Scientist: The target is an RNA polymerase sigma factor from Planococcaceae, possibly one domain of it.
Target sequence: MDTQETVAQWYDDYGEAIFTYILMMVKDYQHAEDLTQETFVKAYRKHDTFLHQSSIKTWLFSIAQNTTKDYLRKKNPLQHYLDLSLNDRDLAPLPHQLMEMNEREVVLIHTLQKLKPSYRQVIVLRKLKEFSTKETAEVLGWSDSKVKSTLQRGLQELKYKLIEGGFRYEAII
Starting nanobody, numbered sequentially along the chain: QVQLVESGGALVQPGGSLRLSCAASGFSVGRYEMRWYRQAPGKEREWVAGMLPRSGSTSYEDSVKGRFTISRDDARNTVYLQMNSLKPEDTAVYYCNVLIFLSYWGQGTQVTVSS
Every structure and binding effect discussed here is computed from structural models; none has been measured.

Scientist: The first mutant carries R to Q at position 54, in CDR2. What does R54 do before the change?

Colleague: R54 packs on the target's D12 and forms a salt bridge with it, while its backbone hydrogen-bonds to the target's D13. The substitution is predicted to be beneficial, so Q54 enters the incumbent. Q54 still packs on D12 and keeps the backbone hydrogen bond, but the salt bridge is gone. The contacts don't explain the gain; losing a salt bridge would suggest the opposite.

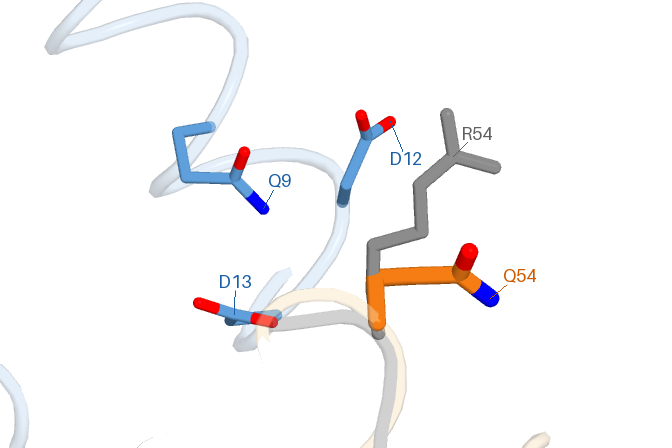
Close-up of R54Q, with the old side chain in gray, the new one in orange and the target's Q9, D12 and D13 in blue. The close-ups each come from a single predicted structure, whose polar contacts are dashed; the discussion ignores those that don't recur across predictions.

Scientist: Next is L to R at position 52, also in CDR2. What is at stake there?

Colleague: In the incumbent, L52 packs on the target's D13 and Y14. Putting arginine there is predicted to be strongly deleterious, and the incumbent stands. The model finds no reliable placement for R52. A likely reason is that a charged side chain is a poor replacement for a nonpolar one resting against Y14, even with the acidic D13 nearby.

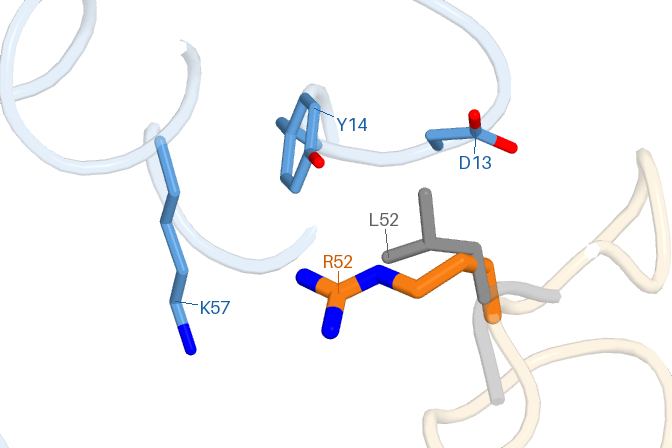
Close-up of L52R, with the target's D13, Y14 and K57.

Scientist: Now a double mutant: L to M at position 52, together with I to Y at position 100 in CDR3.

Colleague: L52 has the same packing on D13 and Y14, while I100 makes only slight contact with the target's T20 and K129. The pair is predicted to be deleterious, so neither substitution is kept. Neither new side chain settles into a trustworthy position, and the contacts can't say which one does the harm.

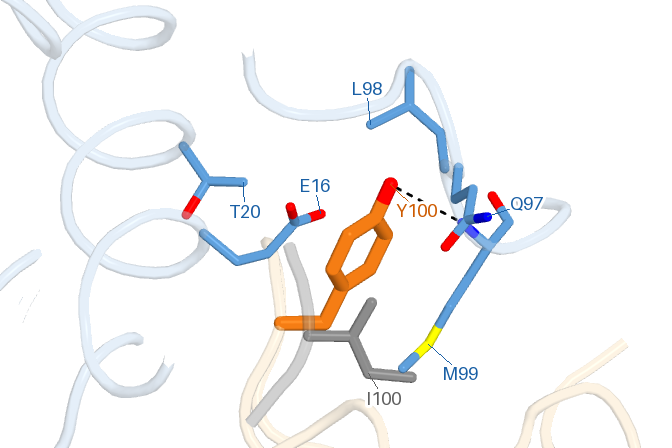
Close-up of I100Y, with the target's E16, T20, Q97, L98 and M99.

Scientist: What about S to V at position 103, near the end of CDR3?

Colleague: S103 packs on the target's L128. The mutant is expected to bind less well than the incumbent: a deleterious change, not carried forward. V103 packs on the target's K129 and E130 and shares a backbone-to-backbone hydrogen bond with L128, so added contact doesn't bring a predicted gain. Valine is bulkier than serine, and the site may favor a small side chain.

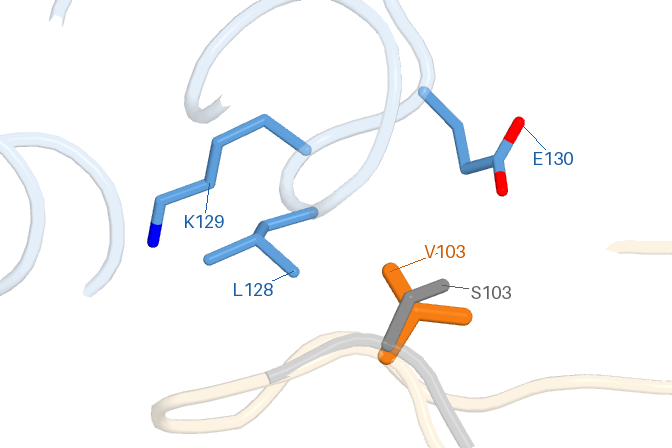
Close-up of S103V, with the target's L128, K129 and E130.

Scientist: And S to G at position 55 in CDR2?

Colleague: S55 packs on the target's Q9 and hydrogen-bonds to D13 through both its backbone and its side chain. Removing that side chain is predicted to be strongly deleterious, leaving the incumbent as it is. G55 has no dependable modelled contacts. Glycine has no hydroxyl to offer D13, which probably accounts for at least part of the loss.

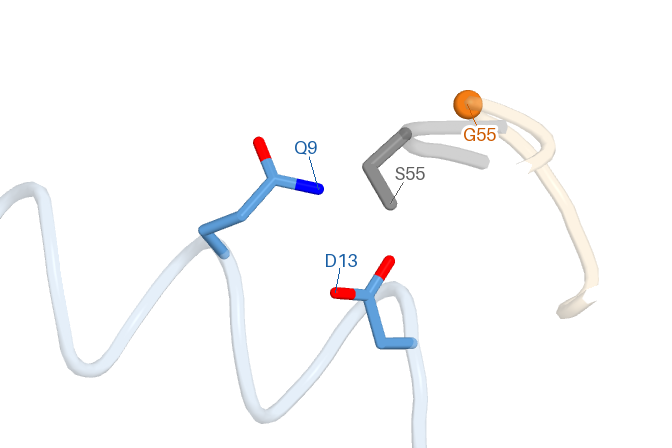
Close-up of S55G, with the target's Q9 and D13.

Scientist: The next mutant changes two CDR3 neighbors at once: I to R at position 100 and F to I at position 101.

Colleague: I100 only grazes T20 and K129, whereas F101 packs on the target's T20, L23, M24, L94 and I109. Together the substitutions are predicted to be beneficial, and both join the incumbent. R100 forms a salt bridge with the target's E105 and hydrogen-bonds to the backbone of E100; I101 packs on M24, M101, E105 and I109.

The whole pose shifts too. The binder's R35 gains a salt bridge with the target's E130, Y32 packs on Q97, and L102 reaches R104. In exchange, the salt bridges from R31 to E16 and from E33 to K57 disappear. The new charge pairing at R100 is a plausible contributor, but this mutant alone can't divide the credit.

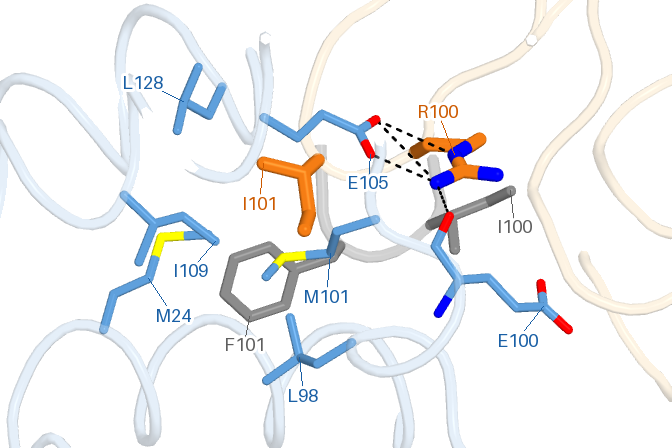
Close-up of I100R and F101I, with the target's M24, L98, E100, M101, E105, I109 and L128.

Scientist: With that shifted pose, how does S to N at position 103 fare?

Colleague: S103 now hydrogen-bonds to the target's E130. The substitution is predicted to be strongly deleterious, so serine stays. N103 has no reliable modelled position. Asparagine is polar like serine but larger, so size is again a possible culprit.

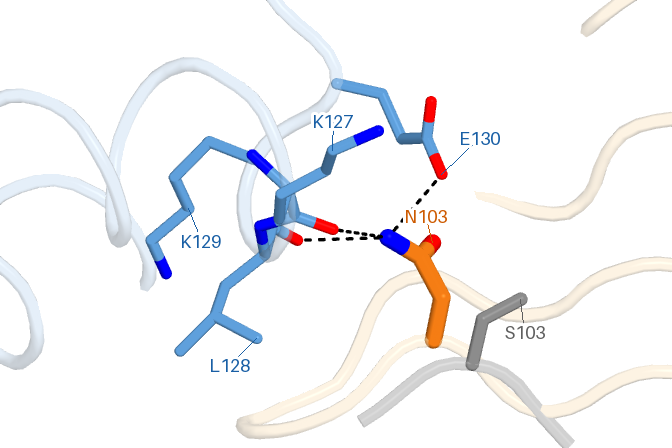
Close-up of S103N, with the target's K127, L128, K129 and E130.

Scientist: Then R to P at position 100?

Colleague: This one tests the arginine on its own, with its salt bridge to E105 and its hydrogen bond to the backbone of E100. Proline there is predicted to be deleterious, and R100 remains. P100 packs on the target's M99 instead. Around it, V2 and Y32 also move onto M99 and R31 regains its salt bridge with E16, but R35 loses E130, Y32 loses Q97 and I101 loses I109. Proline carries no charge to pair with E105, a likely part of the cost.

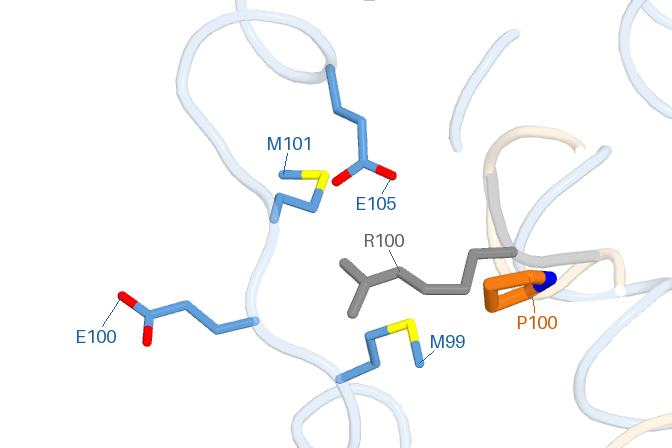
Close-up of R100P, with the target's M99, E100, M101 and E105.

Scientist: Moving to CDR1, what does R to L at position 31 do?

Colleague: R31 has only light contact with the target's E16, P95 and H96. Leucine is predicted to be beneficial here and becomes part of the incumbent. L31 packs on P95 and Q97, while neighboring Y32 shifts from Q97 to L98. A nonpolar side chain probably suits the surface of P95 better than a charged one.

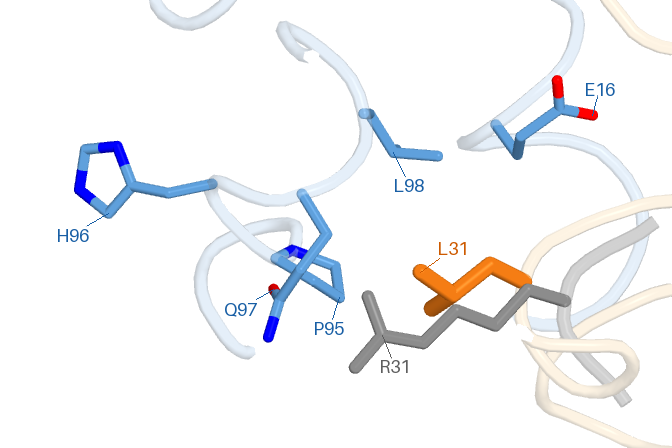
Close-up of R31L, with the target's E16, P95, H96, Q97 and L98.

Scientist: Does L31 change the answer for S to N at position 103?

Colleague: S103 barely meets E130 in this incumbent. Even so, asparagine is still predicted to be strongly deleterious, and it isn't adopted. This time N103 is placed and hydrogen-bonds to E130, so a visible polar contact doesn't rescue it. Its greater bulk remains a possible explanation, though the contacts don't prove it.

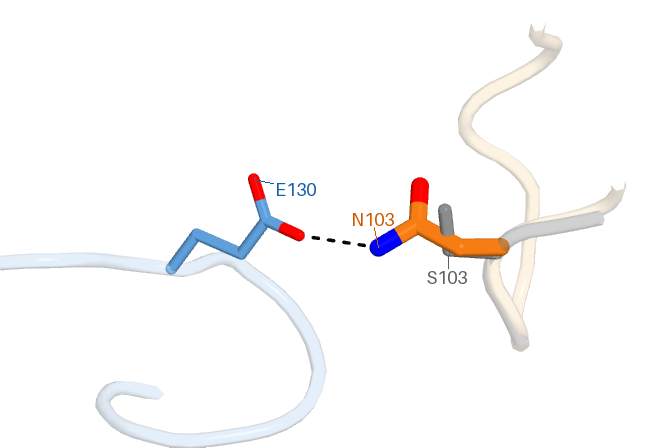
Close-up of S103N in the incumbent carrying L31, with the target's E130.

Scientist: Consider L to R at position 102, in the middle of the CDR3 contact.

Colleague: L102 packs on the target's R104, E105 and L108. Arginine is predicted to be strongly deleterious, so L102 stays. R102 turns to L128 and I173 and hydrogen-bonds to the backbone of I172 and I173. Elsewhere, E33 regains its salt bridge with K57, but R35 loses E130 and comes close to K57, a like charge; L31 loses P95 and S57 loses D13. The likely problem is a charged side chain among largely nonpolar neighbors.

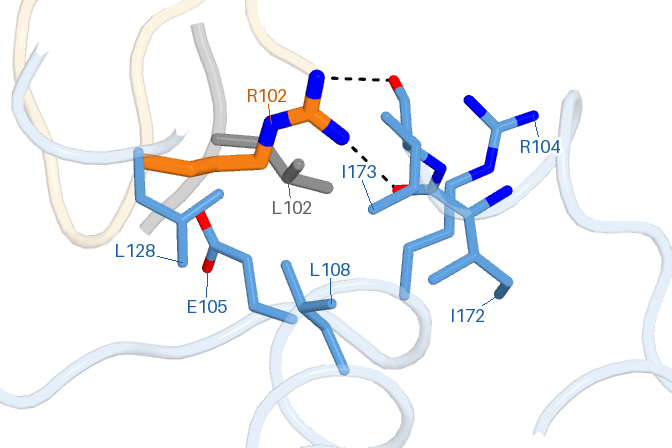
Close-up of L102R, with the target's R104, E105, L108, L128, I172 and I173.

Scientist: And S to R at position 57, at the far end of CDR2?

Colleague: S57 hydrogen-bonds to the target's D13. The predicted effect is neutral, and the incumbent is unchanged. R57 forms a salt bridge with D13 and packs on Q9. One polar link to D13 replaces another, which may be why little changes overall.

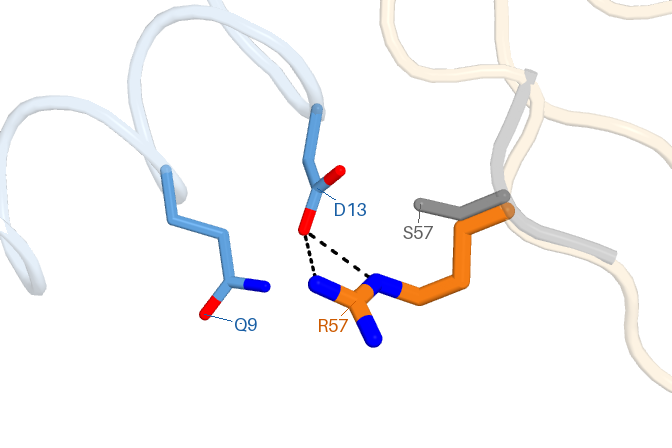
Close-up of S57R, with the target's Q9 and D13.

Scientist: Here is L to R at position 102 again, now paired with S to T at position 28 in CDR1.

Colleague: S28 has no steady contact with the target, and L102 packs as before on R104, E105 and L108. The pair is predicted to be strongly deleterious and is dropped. T28 just touches E100. R102 packs on L108, L128 and I173 and hydrogen-bonds to the backbone of I172 and I173, while R35 again loses E130. L102R alone has a similarly large predicted penalty, so it can account for the result; the effect of S28T stays unknown.

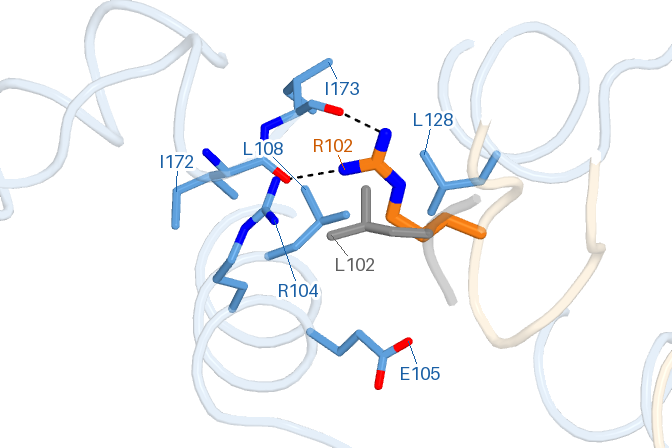
Close-up of L102R from the mutant that also carries S28T, with the target's R104, E105, L108, L128, I172 and I173.

Scientist: What about a subtle change, L to I at position 99 in CDR3?

Colleague: L99 lightly touches the target's L128 and E130. Isoleucine is predicted to be deleterious, and leucine is retained. Yet I99 packs on E130, E33 pairs with K57, P53 packs on D13 and S55 hydrogen-bonds to Q9; the listed loss is S57's hydrogen bond to D13. These contacts don't clearly explain the result.

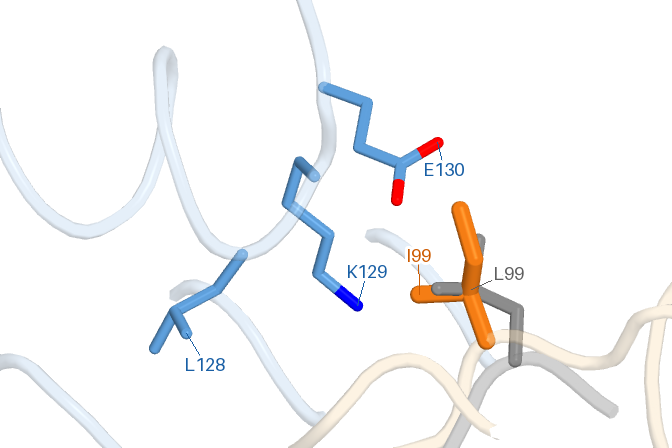
Close-up of L99I, with the target's L128, K129 and E130.

Scientist: Next, Q to R at position 54, restoring the original residue, along with L to R at position 102.

Colleague: Q54 makes slight contact with D12 and P95, and L102 has its usual packing. The combination is predicted to be strongly deleterious; both incumbent residues stay. Neither arginine is placed with confidence. L102R is enough to account for a large loss, so this says little new about position 54.

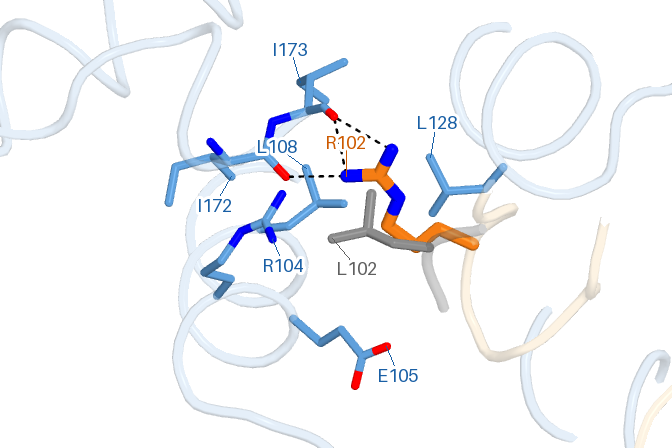
Close-up of L102R from the mutant that also carries Q54R, with the target's R104, E105, L108, L128, I172 and I173.

Scientist: Now S to G at position 55 combined with S to R at position 57.

Colleague: S55 packs on D12 and hydrogen-bonds to D13, and S57 also hydrogen-bonds to D13. The double mutant comes out as neutral in the predictions, so the incumbent holds. G55 has no steady contact, but R57 forms a salt bridge with D13, packs on it and on Q9, and hydrogen-bonds to Q9. Perhaps R57's charge pairing makes up for the hydroxyl lost at position 55.

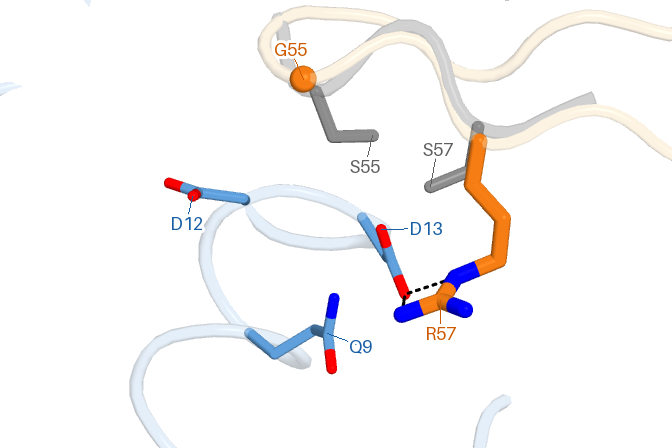
Close-up of S55G and S57R, with the target's Q9, D12 and D13.

Scientist: And Y to F at position 32 with L to Y at position 102?

Colleague: Y32 packs on L98, and L102 on R104, E105 and L108. Together these substitutions are predicted to be strongly deleterious, and neither is taken up. F32 packs on E16 and L98. Y102 keeps L108 and hydrogen-bonds to the backbone of I172, but loses its packing on R104 and E105. That loss may matter, though the two effects can't be separated.

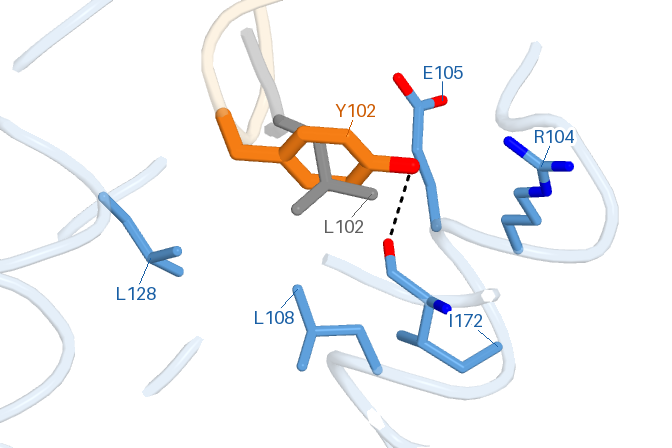
Close-up of L102Y, with the target's R104, E105, L108, L128 and I172.

Scientist: What does L to S at position 52 do?

Colleague: L52 packs on D13 and Y14. Serine is predicted to be deleterious, so L52 remains. S52 packs on D13 and hydrogen-bonds to it, but no longer reaches Y14. A small polar side chain probably can't replace leucine's nonpolar contact there.

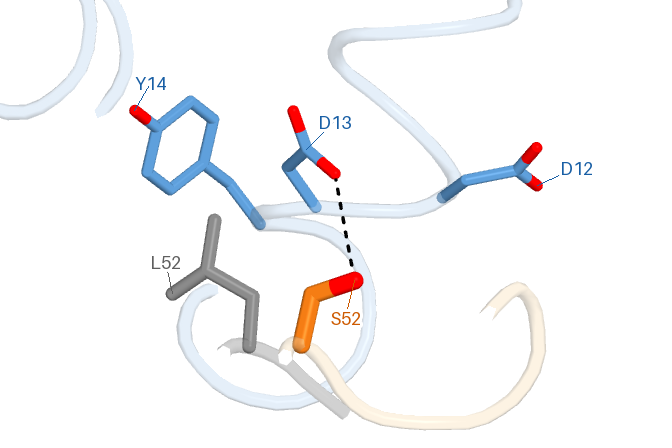
Close-up of L52S, with the target's D12, D13 and Y14.

Scientist: Which design is best overall, and how does it compare with the start?

Colleague: It is the incumbent carrying R31L, R54Q, I100R and F101I, predicted to be far better than the starting nanobody.
Final nanobody sequence: QVQLVESGGALVQPGGSLRLSCAASGFSVGLYEMRWYRQAPGKEREWVAGMLPQSGSTSYEDSVKGRFTISRDDARNTVYLQMNSLKPEDTAVYYCNVLRILSYWGQGTQVTVSS

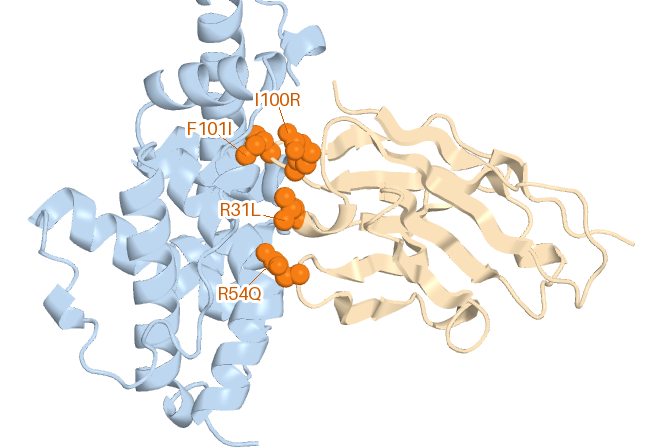
The whole final complex, with the target in pale blue, the binder in pale orange and the side chains that differ from the start as orange spheres.

Scientist: So what does this target want from a binder?

Colleague: The predictions favor a nonpolar core flanked by well-placed polar and charged contacts. L102 belongs against R104, E105 and L108; arginine there is consistently costly, and tyrosine fails in the one pair that includes it. L52 suits D13 and Y14 better than arginine or serine does, with methionine unresolved because it arrives alongside I100Y. In CDR1, L31 is favored over arginine beside P95 and Q97.

For charge, R100 facing E105 is preferred to proline. I101 packs on E105 and I109 in the final model, but its share of the gain is unproven because it arrives with R100.

Around D13, a polar or positive partner helps. Keep S55 when S57 is present; R57 is tolerated, and with it glycine at 55 seems tolerable too. Q54 is favored over arginine, for reasons the contacts leave open.

At position 103, keep serine: both valine and asparagine are predicted to hurt, even when they gain contacts. Keep L99 as well, since even isoleucine is disfavored. The broader caution is that an extra hydrogen bond or salt bridge is not, by itself, a sign of a better predicted binder.